Engineer: The target is 4-carboxymuconolactone decarboxylase from Desulfurella.

Target sequence: MRPNMIKNAHDLILDMEKNFSDINNKSENKGKVFQDFLDEVFKDSHLDAKTKALIGVALSVQKQCKWCITYSVNLALKNGATKEEIHEAGWVAVALGGFSAYTYMQILAKSLNDLTK

Starting nanobody, numbered sequentially along the chain: QVQLQESGGGLVQAGGSLRLSCTTSGFFGSFSDMSWFRQAPGEEREFVGAIDASRGSTYYADSVKGRFTISRDNAKNTFYLQMNSLKTEDTAVYYCAASLIYNEDYYGEDGWAYWGQGTQVTVSS

In silico complex, binder last:
């Protein structure tokens, strides 16, 4: 049996883009509408885009979704969040989600390491 | 997958202006950081400028600061390079590029995953 490998965050993000594009091509307007909704939610408003991205980091750790964590960490970095801010957002999820959320901090940490130097 | 299409290149006299357009597509295309690079014959591709996806912060090479302006129209999924006060040394093929992935260094071409085919800009004296 081959050992388990956590996919590099770069490859995971590019795979998600390709696969969601393929899904959308087969799904009429549904994916485009959802993309437009995401754009609307995450742009600057009463909360700036950085703050919303950090909320997304915390929610994704609490949700225990590996794809969502990697996506949210990337989005937070692109919005100017520091590594420290991203770690703290993850710890908020741990405070409210306990040990199961804490185990998903491993995905957060790997995503940060893959996406930064 | 993110796809890019440039338009607006052409021949212009020195001192003139030209506006390049780059249309983006793909599921995460609207989340992309966008940049312009250029390549003169026999030279390496060089950074011109970039705009980050979320904040709209712009960055420019020193050689074009004050003359070139980058902007974005998210409703049209279009990214622009307004080039004013053009000089003969601005003659090059201009490429738009996109990144879905956080890039610590906007100036290097290795940080950009998706590239257009390029559009020729020729500035005559």
């Amino acid at each position: 049996m081959r050992p388990n490998m956590i996919k590099n965050a770069h490859d995971l993000i590019l795979d998600m883009e390709k696969n969601f594009s393929d899904i959308n091509n087969k799904s009429e307007n549904k994916g485009k509408v959802f993309q437009d909704f995401l754009d609307e939610v995450f742009k600057d408003s009463h909360l700036d885009a950085k703050t919303k991205a950090l909320i997304g980091v915390a929610l994704s750790v609490q949700k225990q979704c590996k794809w969502c964590i990697t996506y949210s960490v990337n989005l937070a970095l692109k919005n100017g969040a520091t590594k420290e801010e991203i770690h703290e957002a993850g710890w908020v999820a741990v405070a409210l989600g306990g040990f199961s959320a804490y185990t998903y901090m491993q995905i957060l940490a790997k995503s940060l390491n893959d996406l930064t130097k | 997958q993110v796809q890019l299409q440039e338009s607006g290149g052409g021949l212009v006299q020195a001192g003139g202006s030209l506006r390049l357009s780059c249309t983006t597509s793909g599921f995460f295309g609207s989340f992309s950081d966008m940049s312009w690079f250029r390549q003169a014959p026999g030279e390496e591709r060089e950074f011109v400028g970039a705009i980050d996806a979320s904040r709209g912060s712009t960055y420019y090479a020193d050689s074009v600061k004050g003359r070139f302006t980058i902007s974005r129209d998210n409703a049209k999924n279009t990214f622009y390079l307004q080039m004013n006060s053009l000089k003969t040394e601005d003659t090059a093929v201009y490429y738009c590029a996109a990144s879905l992935i956080y890039n610590e260094d906007y100036y290097g071409e290795d940080g950009w995953a998706y590239w257009g085919q390029g559009t020729q800009v020729t500035v005559s004296s």

Analyst: All structures and binding changes here are computed, and none is confirmed by measurement.

Engineer: What happens to binding when the binder carries A113S in CDR3?

Analyst: It is predicted to improve. The alanine has no steady contact with the target, while serine just grazes target L14. So light a touch does not really explain the gain. A113S enters the working design.

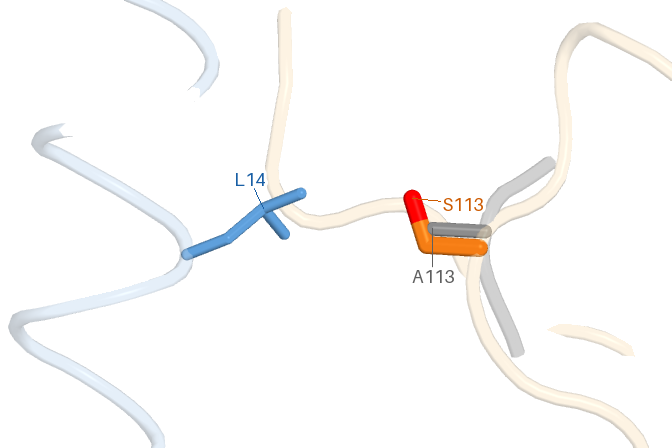
A113S beside target L14, with the old side chain gray, the new one orange and the target blue. In every panel, a dashed line is a polar contact in that particular model; the text follows the consensus of the predictions, so the two can differ.

Engineer: F27K/S54Q/R55W/I101T, across all three CDRs: good idea or bad for binding?

Analyst: Bad; predicted binding drops sharply, and the variant cannot be placed reliably on the target. Beforehand, binder F27 lies against target F20, F34, Q35 and L38, and binder I101 against target H10, I13 and L14. Binder S54 and R55 hydrogen-bond to the target's K78 to G80 stretch. Putting charged or polar groups on those largely greasy patches may be costly, but no single mutation can be blamed. The set is dropped.

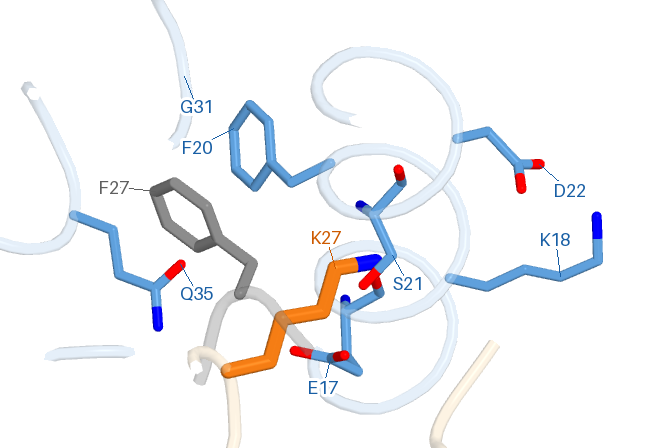
F27K laid onto the earlier design's pose, near target E17, F20, S21 and Q35.

Engineer: Would F28K/S32Y/L100H raise or lower binding relative to the working design?

Analyst: Lower it, by the prediction. In CDR1, F28 nestles among target M16, E17, F20 and Y71, whereas lysine lies against Q35 and forms a salt bridge with D36. Binder position 32 trades a faint touch on target K78 for one on E17. In CDR3, H100 adds contacts, including a hydrogen bond to target E17, but binder V2 and F27 lose their backbone bonds to that residue. The new polar contacts seem not to repay these losses, so nothing is kept.

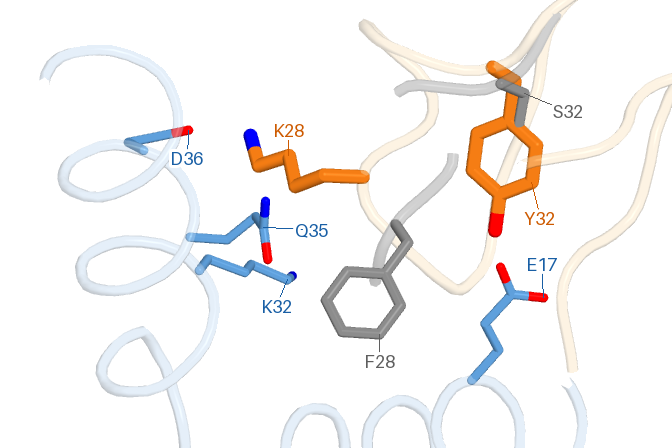
F28K and S32Y near target E17, K32, Q35 and D36, with the old binder laid onto the new pose.

Engineer: Does F27R/F31L/I101L weaken or strengthen binding?

Analyst: It is predicted to weaken it greatly, leaving no trustworthy bound structure. The binder gives up the F27 ring and the F31 ring, which rests on target L75, and reshapes position 101. A charge at 27 is again a suspect, though this round does not isolate it. The working design stays.

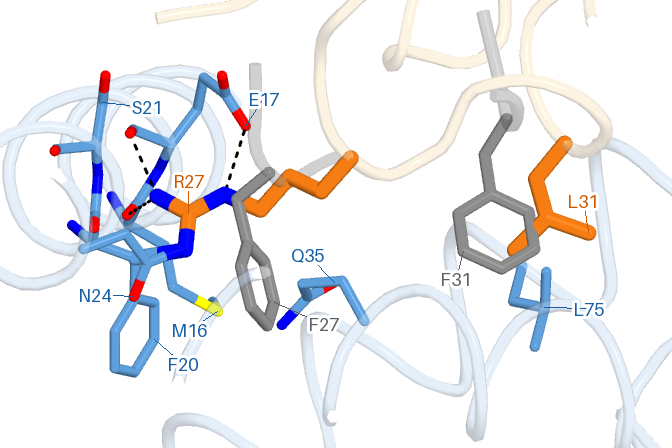
F27R and F31L with target F20, N24, Q35 and L75.

Engineer: Should R55G, in CDR2, be considered a downgrade?

Analyst: Yes, a predicted downgrade. The arginine hydrogen-bonds to the backbone of target N79 and G80, and the glycine variant has no dependable placement. Losing those bonds or making the loop more flexible could account for it. R55 stays.

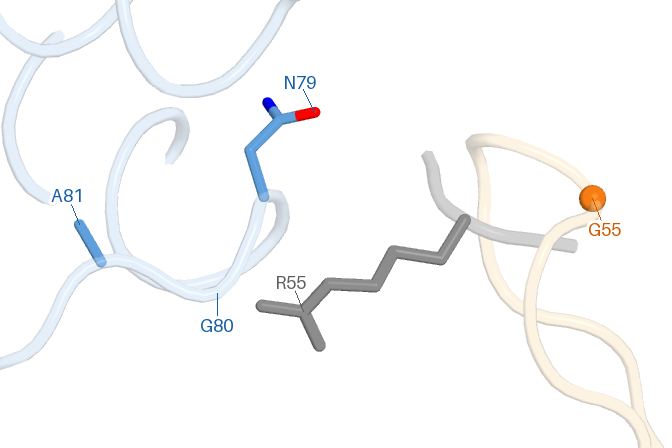
R55G laid onto the earlier design's pose, beside target N79, G80 and A81.

Engineer: Would Y114N, in CDR3, tighten or loosen the grip?

Analyst: Loosen it, as modelled. Tyrosine leans on target L14, while asparagine makes no lasting contact. A short polar side chain presumably cannot cover the leucine as a ring does, so Y114 remains.

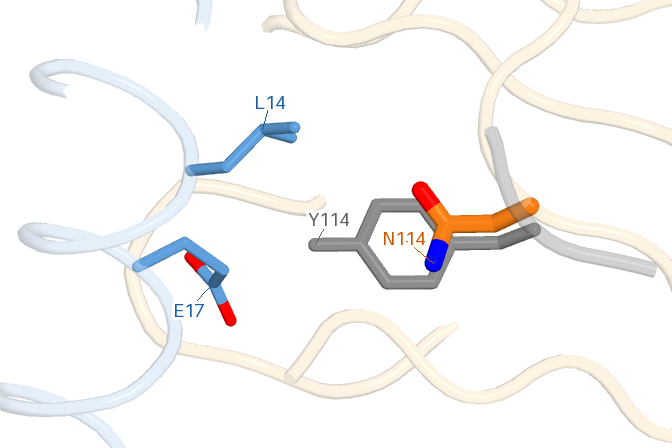
Y114N with target L14 and E17.

Engineer: What happens to binding with D33E/S99K/L100V?

Analyst: It is expected to deteriorate badly, and no convincing complex emerges. In the working design, target K78 forms a salt bridge with binder D33 and a backbone hydrogen bond with binder S99. Binder L100 rests on target E17 and makes a backbone bond with N74. A new lysine near K78 could repel it, but the effects cannot be separated. All are discarded.

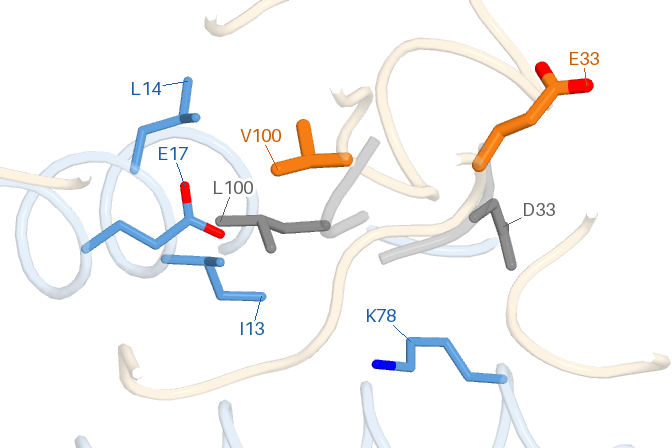
L100V and D33E with target I13, L14, E17 and K78.

Engineer: Is F31M/S32F/D33R/Y102S a good idea or a bad one?

Analyst: A bad one; computed binding falls steeply, and the binder's position becomes uncertain. D33R reverses the charge facing target K78. Y102S removes a CDR3 ring that lies along target L77, K78 and T116. Either could hurt, as could the changes at binder 31 and 32. None carries forward.

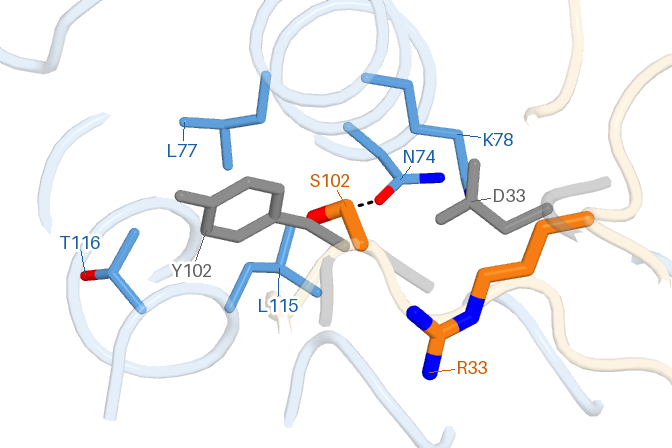
Y102S and D33R with target N74, L77, K78 and T116.

Engineer: Would I101V alone be expected to raise or lower binding?

Analyst: Neither; predicted binding is about level. Valine is one carbon smaller but still reaches target H10, I13 and L14, so that carbon appears dispensable. The working design keeps isoleucine.

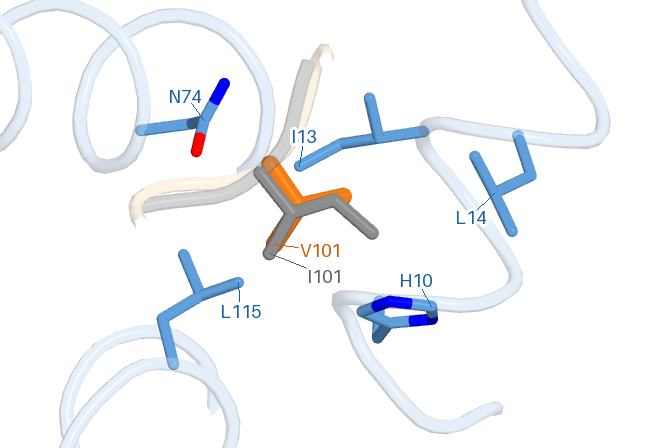
I101V facing target H10, I13 and L14.

Engineer: Does F31Q/I101V/S113D weaken or strengthen binding?

Analyst: Strengthens it, in the prediction. Binder Q31 exchanges the ring's contact with target L75 for a hydrogen bond to Y71. Binder D113 hydrogen-bonds to target H10 and settles against L14, while V101 now covers only H10 and I13. Binder E104 also gains a bond to the target's K117 backbone. Since I101V alone is neutral, the new polar contacts are plausible contributors, though neither is isolated. All three mutations join the working design.

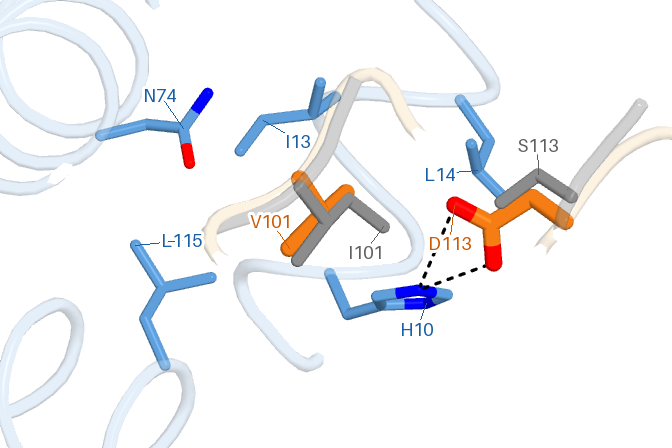
I101V and S113D with target H10, I13 and L14.

Engineer: Is A53S, in CDR2, a downgrade from that design?

Analyst: No, essentially a lateral move in predicted binding. Alanine makes no steady contact, and serine only brushes target K78. Binder Q31 and L100 gain backbone hydrogen bonds to K78 without evident benefit. The mutation is not adopted in this round.

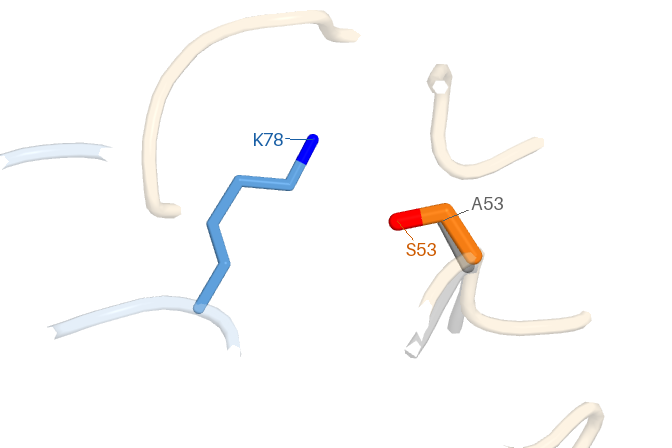
A53S beside target K78.

Engineer: Would V101L tighten or loosen the grip?

Analyst: It is predicted to loosen it. Leucine keeps target H10 and I13 and adds L14, so lost contact is not the explanation. Its longer shape may fit this spot less comfortably. Valine stays.

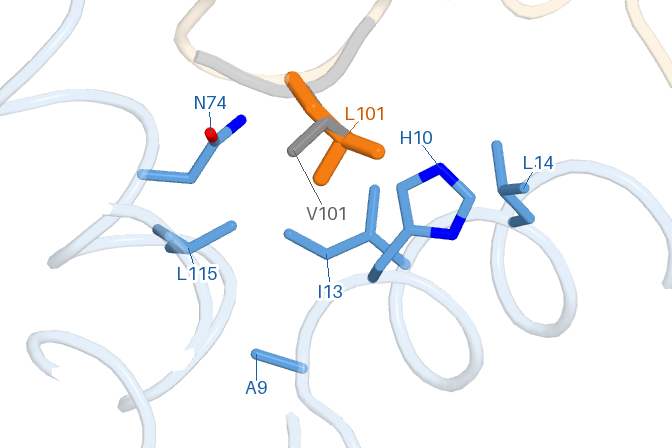
V101L with target H10, I13, L14 and L115.

Engineer: What happens when the binder carries F27H/V101Q/Y102Q?

Analyst: Predicted binding deteriorates severely, with no credible bound arrangement. Binder F27 normally sits against target F20, N24 and Q35, V101 against H10 and I13, and Y102 against L77, K78 and T116. Making all three more polar probably strips away much of the hydrophobic contact. The working design is unchanged.

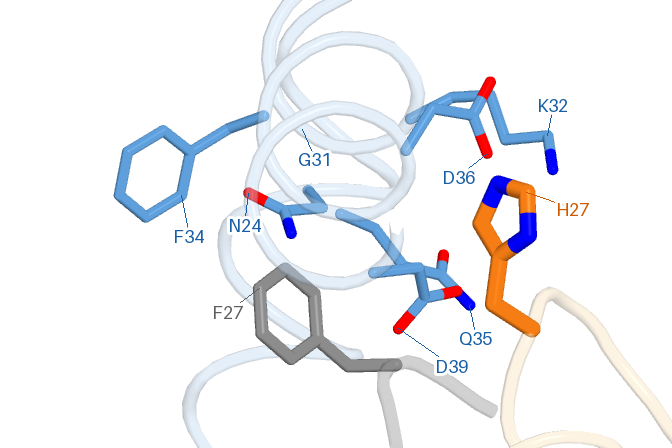
F27H laid onto the earlier design's pose, near target N24, F34 and Q35.

Engineer: And going back with V101I: good idea or bad?

Analyst: Bad; modelled binding drops. Isoleucine adds target L14 to H10 and I13, and binder F27 gains target F34, but binder E104 loses its bond to the target's K117 backbone. The earlier tie between these side chains suggests that the surroundings matter. Perhaps, with binder D113 against L14, there is less room for either isoleucine or leucine. V101 is retained.

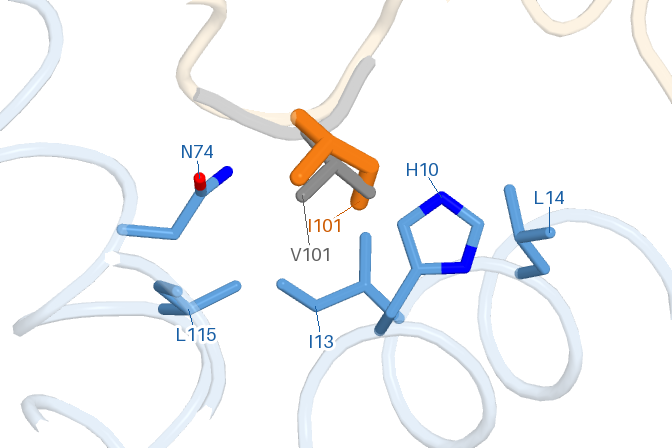
V101I with target H10, I13 and L14.

Engineer: Would A53S/S54A/E104R/Y107S raise or lower binding?

Analyst: Raise it, according to the prediction. In CDR2, S53 skims target K78, and A54 stays against N79 but loses the serine's bond to the K78 backbone. In CDR3, R104 bonds to the backbone of target T116, replacing glutamate's contacts with T116 and K117. Binder position 107 has no steady contact either way.

Elsewhere, binder F27 gains target F34, and Q31 and L100 gain backbone bonds to K78, while the D33 salt bridge and Y102's contact with T116 disappear. These mixed changes give no clear cause, and A53S alone is neutral. The whole set is kept.

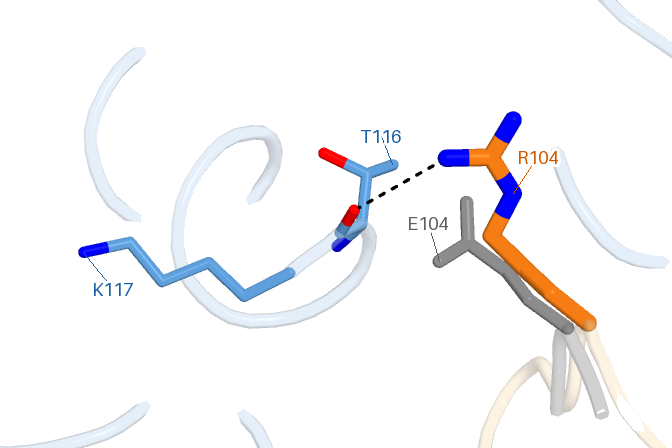
E104R with target T116 and K117.

Engineer: Which design is best overall?

Analyst: The one carrying F31Q/A53S/S54A/I101V/E104R/Y107S/A113D relative to the start. It is predicted to bind far better than the starting nanobody, with moderate confidence in its interface.

Final sequence: QVQLQESGGGLVQAGGSLRLSCTTSGFFGSQSDMSWFRQAPGEEREFVGAIDSARGSTYYADSVKGRFTISRDNAKNTFYLQMNSLKTEDTAVYYCAASLVYNRDYSGEDGWDYWGQGTQVTVSS

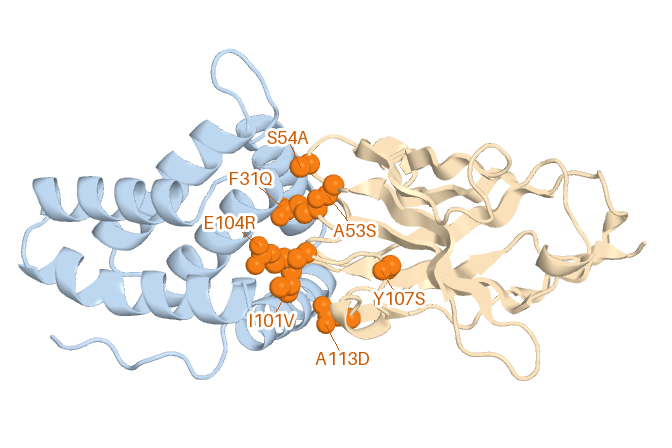
The final complex, with the target pale blue, the binder pale orange and side chains that differ from the start as orange spheres.

Engineer: So what does this target want from a binder?

Analyst: The predictions favor aromatic rings at binder 27 and 28 around target F20, at 102 against L77 and K78, and at 114 on L14. Only the last is tested alone. They also favor a compact hydrophobic valine at 101 against target H10 and I13, in company with glutamine at 31 and aspartate at 113, which hydrogen-bond to target Y71 and H10. Arginine is preferred over glycine at binder 55, and backbone bonds to target E17, S21, N74 and K78 look worth preserving.

They disfavor sets of mutations that put charged or polar residues at binder 27, 28 or 102, or positive charge at 33 or 99 near target K78. They also disfavor enlarging 101 once Q31 and D113 are present, even though it then touches more of the target.